# Mutating a minibinder against a CENP-V/GFA domain-containing protein

The target was a CENP-V/GFA domain-containing protein from Herpotrichiellaceae.

Target sequence: MEGRCQCGAVRFTTPLAQPLKIFICHCLECRRQSASAFGITAIFPAFDLTQSKSKTHSHSTNASGGDACATQSSSSGTEEAQGQAKAQTKDNENSIGIYEHNNTKSGRTKKCYFCKNCGTRLMHGGGPYVAVKGGCLEALSRDMLDSAMHIWTKRAVVPIPEGVVAFPEDPV

Starting binder sequence: QQAKKMYIFVRFFRKFLRKVKKGGDKNYDFDMEEFLADLEEAGFSPPEIEEMMQIMEIILDQRPV

The two are predicted to dock like this:
């Protein structure tokens, strides 16, 4: 699936065409993270959102910018060796901030990725899975959300659809 | 239904987690065998168990304490 931040400085492709699972979390932390009534997370196998800066093309008078347009530019001499699809991920690293903590049920360090330019929270990783923020996915559909598991519904501020799997807190 | 099976699975999984907390690593293999046997007796297939275990692993990996 294709994903992006609000400003377009960060773009990514998920390793699967469909997520392994969708969660809708009504807890206060997820509301704060999303600045919304709830958080939508699409679970994928772990993938690296960041890239080494060594893959950026050399500076030229018209290629020195760091914005989203620069991430799409093909200028300079590194292009001949790097006509590969992965060039855009190098520019992602320059725009990506990381917030880390280890207050998880597994005890793993969680890496929370966000766009440094627009502030969009993109995904949470650090283990065998990554939780992509559903609002970043261009193809997020009603069918995907209809299959979602709802958690922390005791703090919900919107109606919970009938027939969905729902837990008042975390299932475990 | 699928939703009903998820609620039953979570009930058994919570029981398993409580037993692991009490017995620690010493009893882990026994507690796991009992959990799997309870699920099979309750009508869960091996593919269903694998899928629902993956969901539990995701929750434990992603959710705060």
């Amino acid at each position: 699936m294709e994903g992006r931040c609000q400003c377009g400085a960060v773009r990514f492709t998920t390793p699967l065409a469909q997520p392994l699972k969708i969660f809708i979390c009504h807890c206060l932390e997820c509301r704060r993270q999303s600045a919304s009534a709830f958080g939508i997370t699409a679970i994928f196998p772990a993938f690296d959102l960041t890239q080494s800066k060594s893959k950026t093309h050399s500076h030229s008078t018209n290629a020195s910018g760091g914005d989203a347009c620069a991430t799409q530019s093909s200028s300079s001499g590194t292009e001949e060796a790097q006509g590969q699809a992965k060039a855009q991920t190098k520019d992602n690293e320059n725009s990506i901030g990381i917030y880390e903590h280890n207050n998880t049920k597994s005890g793993r360090t969680k890496k929370c990725y966000f766009c440094k330019n627009c502030g969009t929270r993109l995904m949470h990783g650090g283990g065998p899975y990554v939780a992509v923020k559903g609002g970043c996915l261009e193809a997020l559909s009603r069918d995907m959300l209809d299959s979602a598991m709802h958690i922390w519904t005791k703090r919900a501020v919107v109606p919970i659809p009938e027939g969905v799997v729902a837990f008042p807190e975390d299932p475990v | 239904q699928q939703a009903k099976k998820m609620y039953i699975f979570v009930r058994f999984f919570r029981k398993f987690l409580r037993k692991v907390k009490k017995g620690g690593d010493k009893n882990y293999d026994f507690d796991m065998e009992e959990f799997l046997a309870d699920l099979e007796e309750a009508g869960f297939s091996p593919p269903e168990i694998e899928e629902m275990m993956q969901i539990m692993e995701i929750i434990l990996d992603q959710r705060p304490v």

Every structure and outcome here reflects a computed view of the interface, not a laboratory measurement.

## Helices 1 and 3 at the target surface

The first mutant, R14L with L60V, was predicted to impair binding severely. In the starting binder, R14 hydrogen-bonded to the backbone of target P171, while L60 lay against target K105 and V172. The mutant could not be placed reliably, so there were no new contacts to read. A leucine side chain cannot make arginine's hydrogen bond, which may have mattered, but the two mutations were not separated.

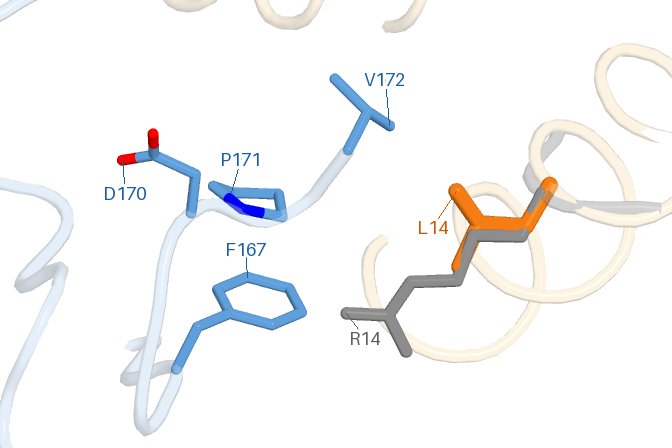
R14L overlaid on the earlier pose near target F167, D170, P171 and V172, with the old side chain gray, the new one orange and the target blue. The close-ups each come from a single predicted structure, whose polar contacts are dashed; the text follows the consensus of the predictions, so the two can differ.

With A3R, I59L and D61W, modelled engagement of the target intensified. R3 extended along target G163, V164 and V165, a loop the alanine had only grazed, and L59 added target M149 to the contacts isoleucine had made. W61 gave up a salt bridge to target R108 and instead packed against that residue, G125 and the stretch from P128 to A131. Burying more surface probably outweighed the lost charge pair, and this mutant became the parent sequence.

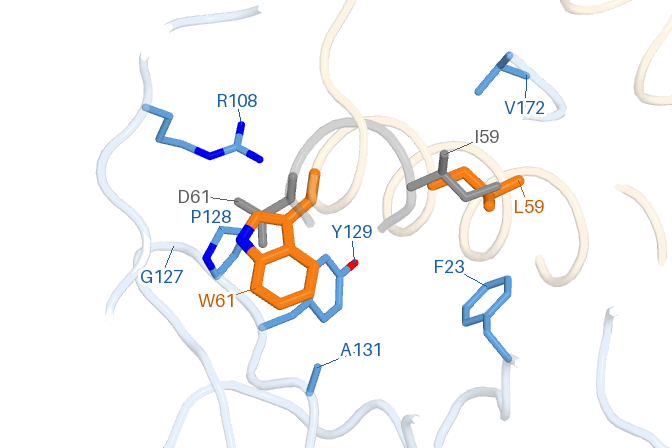
D61W and I59L among target F23, R108, P128, Y129, A131 and V172.

Adding Q62M and P64N gave a mutant expected to come out ahead of the parent sequence. The glutamine had rested on target F23; methionine reached I43 as well, a plausible fit for these nonpolar strand residues. P64 had hardly met target K105, whereas N64 made a backbone hydrogen bond to target S106, perhaps because removing proline freed the main chain. Both mutations were carried forward.

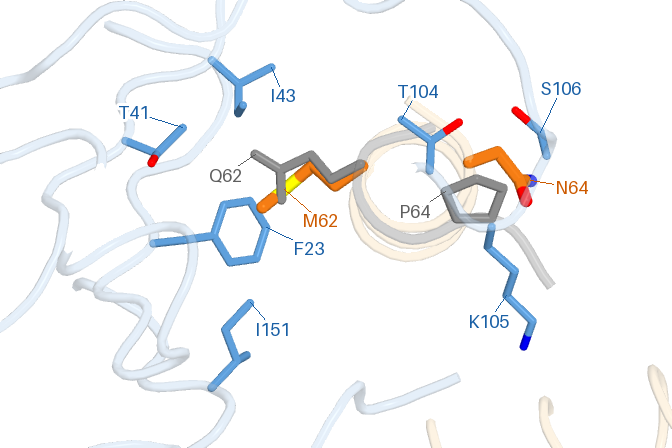
Q62M and P64N beside target F23, I43, K105 and S106.

## Around the target's C-terminal loop

As a result of L39A, R63K and V65Q, predicted affinity fell sharply. Binder R63 had contacted target D170 and hydrogen-bonded to the V172 backbone; lysine kept only packing on V172. Q65 gained hydrogen bonds to target S106 and G126, but the pose shifted and binder R3 lost its packing. Position 39 had no stable target contact either way, so any effect there was presumably through the binder's fold.

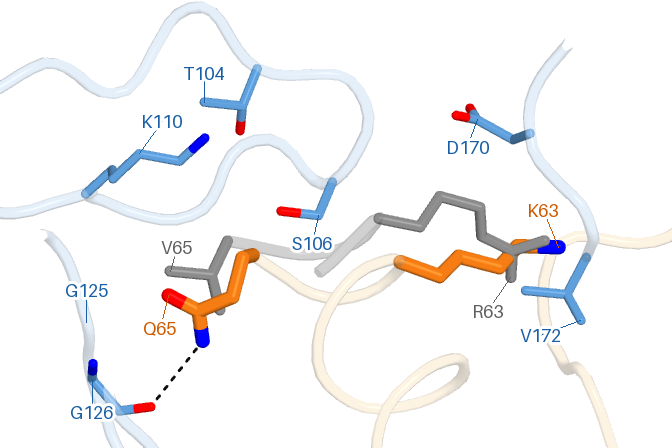
R63K and V65Q with target S106, G126, D170 and V172.

Carrying F30E and L60V, the binder formed a computed interaction about equal to that of the parent sequence, which was retained. Position 30 stayed out of the interface. The shorter V60 only brushed target V172, and binder V65 picked up target K110. Leucine's full reach at position 60 therefore seemed dispensable.

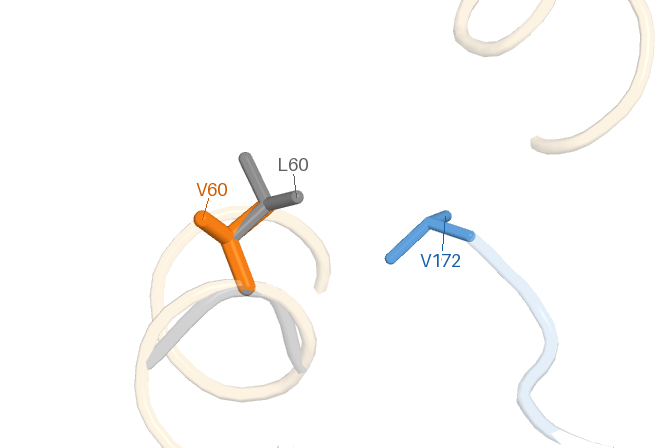
L60V next to target V172.

The combination of R14K, L59M and L60A weakened predicted binding. K14 preserved the hydrogen bond to target P171, but M59 lost target M149 and V172, and A60 no longer reached V172. Binder R63 also stopped packing on target D170 and V172. My reading is that too much cover came off the target's terminal valine at once.

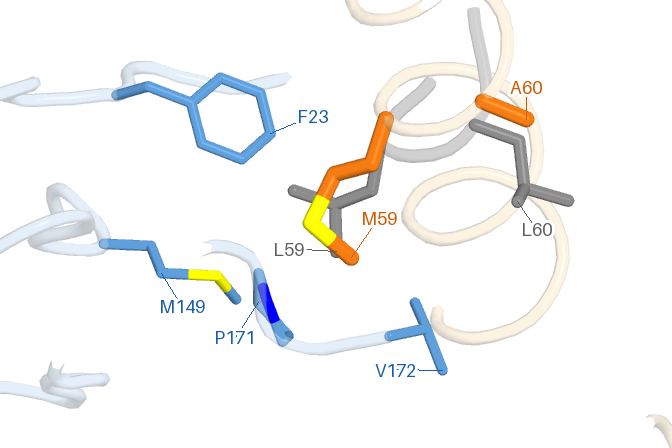
L59M and L60A with target F23, M149, P171 and V172.

Engagement by the R3K, Y7F and I55L mutant waned in the prediction. K3 moved its hydrogen bond from the backbone of target G163 to that of V164. Without the tyrosine hydroxyl, F7 lost the bond to the target A166 backbone, and it kept F167 but not V165. L55 met target K21 as before, although binder L59, L60 and R63 shed some packing, so the missing hydroxyl was only one possible cause.

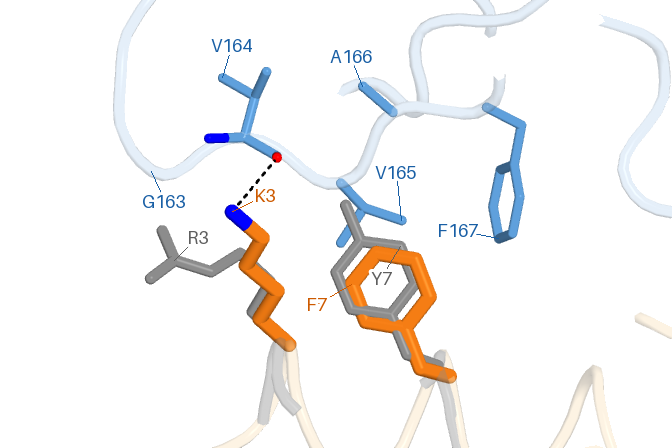
R3K and Y7F along target G163 to F167.

## Helix 3 and the binder's tail

A mutant with I58L, W61Y and R63W was expected to finish far behind the parent sequence. L58 exchanged target I43 for K21, while W63 kept arginine's contacts with target D170 and V172. The largest change was at binder position 61: tryptophan had spanned target G125 and P128 to A131, but tyrosine engaged only Y129. A new hydrogen bond to that residue's backbone apparently did not make up for the broad indole ring.

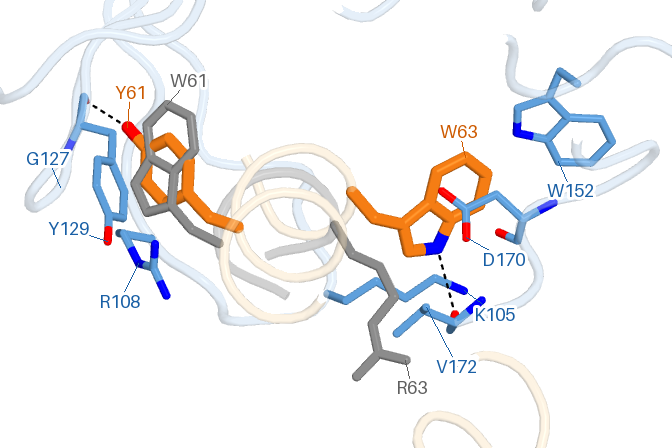
W61Y and R63W with target K105, R108, Y129, D170 and V172.

After G23A, Y28P and V65Q, computed affinity held, and the parent sequence stayed. Binder positions 23 and 28 had no persistent target contact before or after. Q65 settled against target K110, where valine had lacked a regular partner, with no evident benefit.

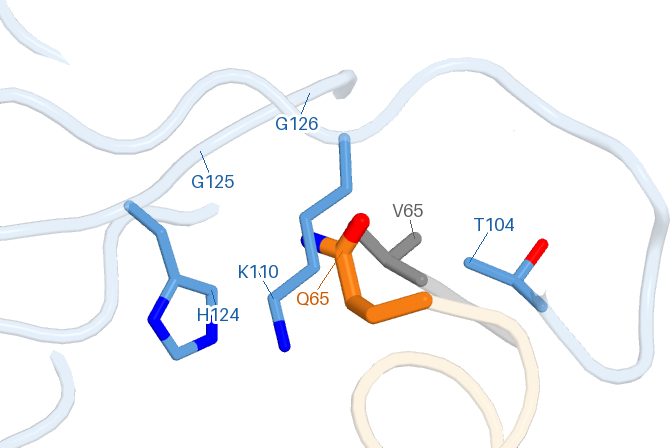
V65Q near target T104, K110 and H124 to G126.

With Q54M, I58M and W61L, the modelled interaction was much weaker than that of the parent sequence. M54 gained target Y129, and M58 kept all of isoleucine's partners. L61 made backbone hydrogen bonds to target K110 and H124 but let go of P128 and A131, and binder N64 lost its bond to target S106. Again, a smaller residue at 61 looked like a poor substitute for tryptophan.

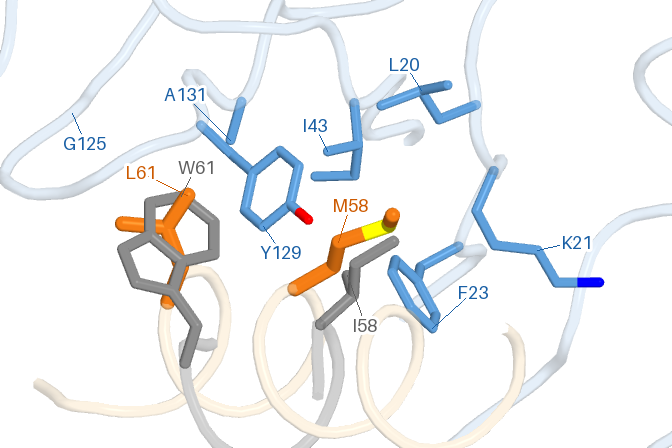
W61L and I58M with target L20, F23, I43, G125, Y129 and A131.

Q54L with R63K was worth a look because it left predicted binding about where it was. L54, like the glutamine, only skimmed the target, and K63 kept contact with target D170 and the bond to the V172 backbone. Neither was adopted. Since R63K and V65Q had now each been tolerated elsewhere, suspicion for their earlier loss fell on L39A or on the combination.

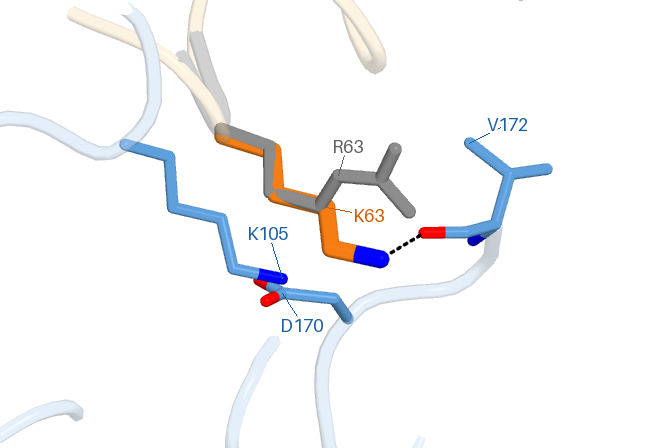
R63K beside target K105, D170 and V172.

For I55V, L60F and R63F, computed engagement dropped steeply. V55 drew back from target K21, while F60 still lay on target V172. F63 packed against target I151 and D170 but lost the hydrogen bond to V172. Binder I58 and L59 also lost target L20 and M149, respectively, suggesting that helix 3 sat less snugly.

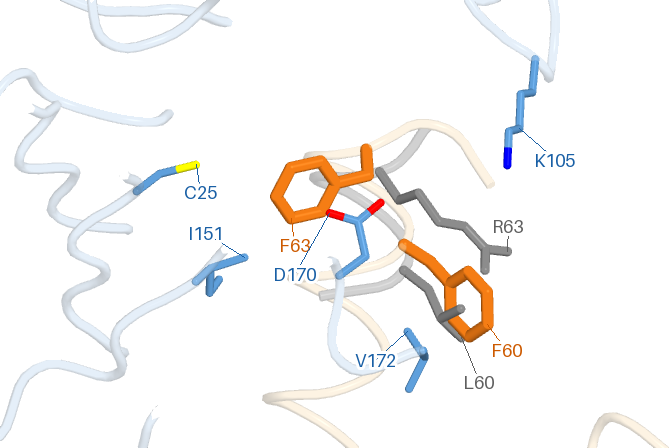
R63F and L60F with target K105, I151, D170 and V172.

## Both helices along the target's loops and strands

R14F with L60V was predicted to land far behind the parent sequence. V60 still touched target V172, but F14 lost the hydrogen bond to target P171 and found no lasting replacement. Because L60V had been tolerated alongside F30E, the loss of R14 was the likelier cause. An exposed backbone carbonyl would favor a donor over a hydrophobic ring.

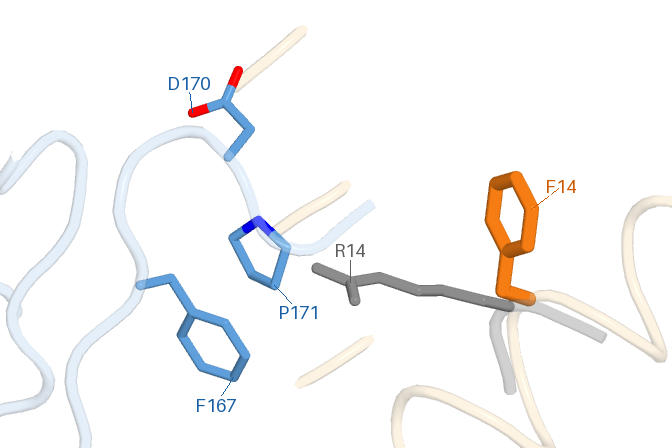
R14F near target F167, D170 and P171.

Following I58F and L60K, predicted affinity decreased. F58 kept isoleucine's partners and added target K21, whereas K60 left target V172. Binder R63 lost its hold on that valine too, and L59 lost target M149. The bulkier ring may have displaced the helix, or lysine may have suited the nonpolar valine poorly.

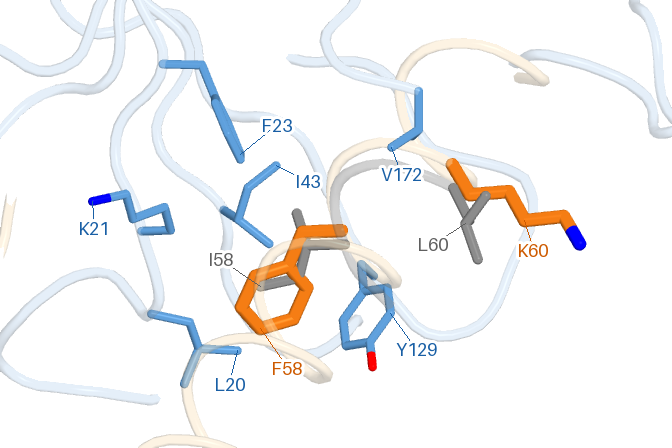
I58F and L60K with target L20, K21, F23, I43, Y129 and V172.

Bearing M6S, L17I and I55V, the binder made a far weaker computed interaction than the parent sequence. S6 hydrogen-bonded to the target G163 backbone but gave up M149, and binder R3 and Y7 both came off target V165. I17 and V55 gained packing on target V172 and M149, respectively. Those gains seemingly could not offset a loosened start to helix 1.

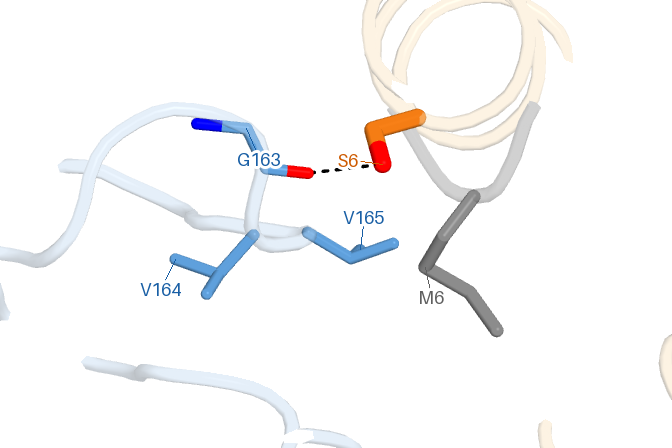
M6S near target G163, V164 and V165, with the old binder overlaid on the new pose.

Together, R3I, M62Q and R63Y impaired modelled binding. I3 kept arginine's packing but not its hydrogen bond to target G163. Q62 traded target F23 and I43 for a hydrogen bond to T41, and Y63 left target D170 and V172 for I151. Each mutation gave something up, so any could have contributed.

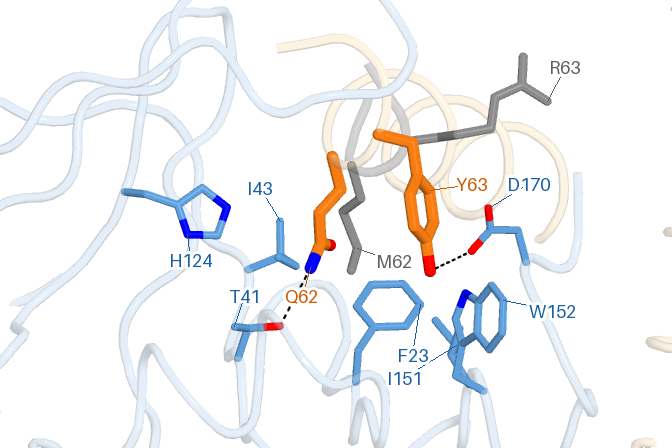
R63Y and M62Q with target F23, T41, I43, I151 and D170.

In the M6F, Y7L and F13V mutant, predicted engagement waned greatly. F6 added target F167 and V13 still reached target V172, but L7 lost target V165 and the hydrogen bond to A166. Binder R3 and I55 lost some packing too. This again hinted that Y7 mattered, though the contacts hardly explained so large a drop.

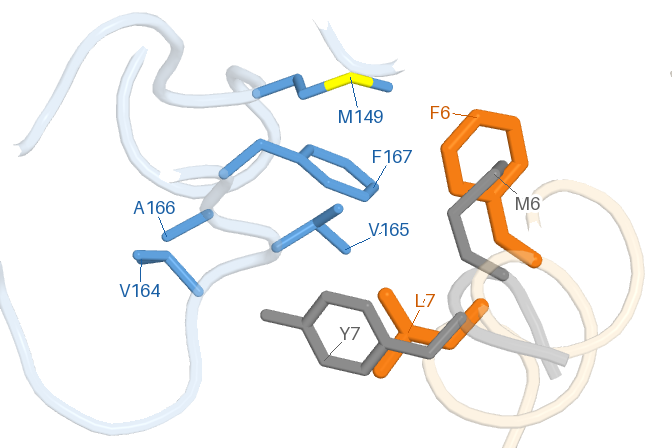
M6F and Y7L against target M149 and V164 to F167.

A mutant combining R14D, L59W and N64Y was expected to trail the parent sequence. D14 lost the bond to target P171, and W59 exchanged target M149 and V172 for I151 and D170. Y64 kept the backbone bond to target S106 and added K105. Binder F13, L60 and R63 all stopped packing on target V172, possibly because tryptophan crowded the site.

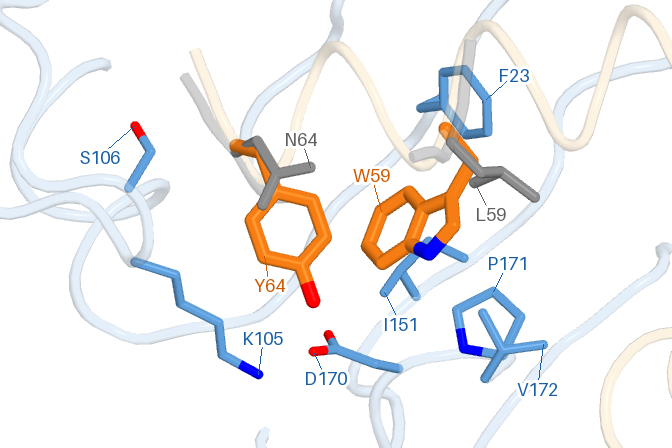
L59W and N64Y with target F23, K105, S106, I151 and D170 to V172.

As a result of R3N, Y7F and L60R, computed affinity declined. N3 kept the hydrogen bond to target G163 but packed only on V165. F7 lay against target A166 and F167 without tyrosine's hydrogen bond, and R60 scarcely reached target V172. Every mutant lacking Y7 had fared worse, although none changed it alone.

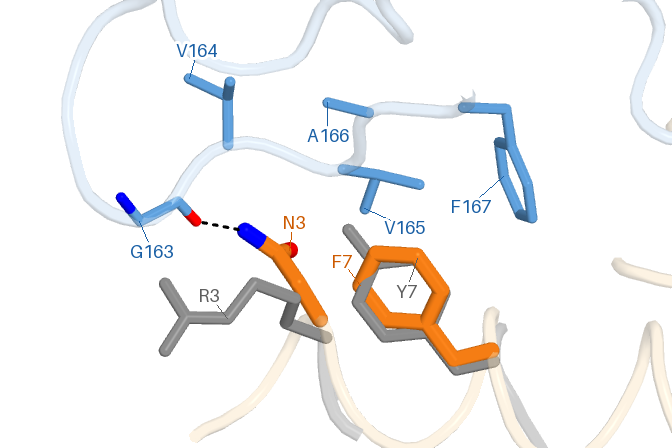
R3N and Y7F beside target G163 to F167.

## The whole interface

The best design carried A3R, I59L, D61W, Q62M and P64N. It was predicted to bind better than the starting binder, with a confidently modelled interface.

Final binder sequence: QQRKKMYIFVRFFRKFLRKVKKGGDKNYDFDMEEFLADLEEAGFSPPEIEEMMQIMEILLWMRNV

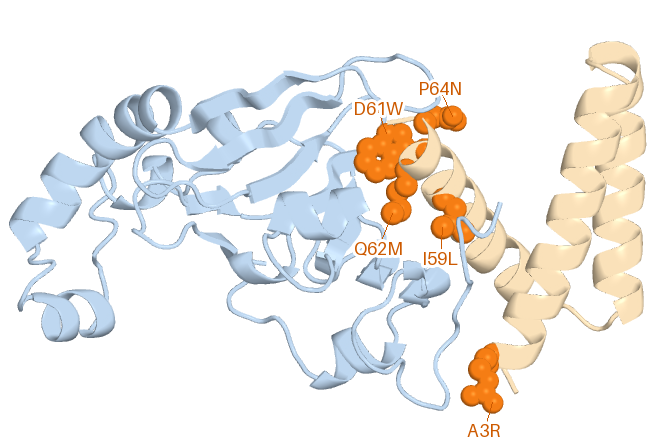
The final complex, with the target pale blue, the binder pale orange and the side chains that differ from the start as orange spheres.

Because mutations always came in groups, preferences at single positions are inferences. On binder helix 1, the predictions favored side chains that donate hydrogen bonds to the target's loop backbone: R3 to G163, Y7 to A166 and R14 to P171. Between them, nonpolar M6, V10 and F13 covered target M149, V165, F167 and V172.

On helix 3, they favored aliphatic I55, I58, L59 and M62 over the target strands bearing K21, F23, I43 and M149, with a broad tryptophan at 61 across target G125 and P128 to A131. Beside target V172, binder position 60 accepted leucine or valine, and position 63 arginine or lysine. Binder N64 reached target S106 through its backbone.

The predictions argued against shrinking W61 or M6, removing the donors at 7 and 14, placing aromatics at 63 or positive charges at 60, and possibly trimming L39. Extra contacts at the binder's tail position 65 brought no predicted gain.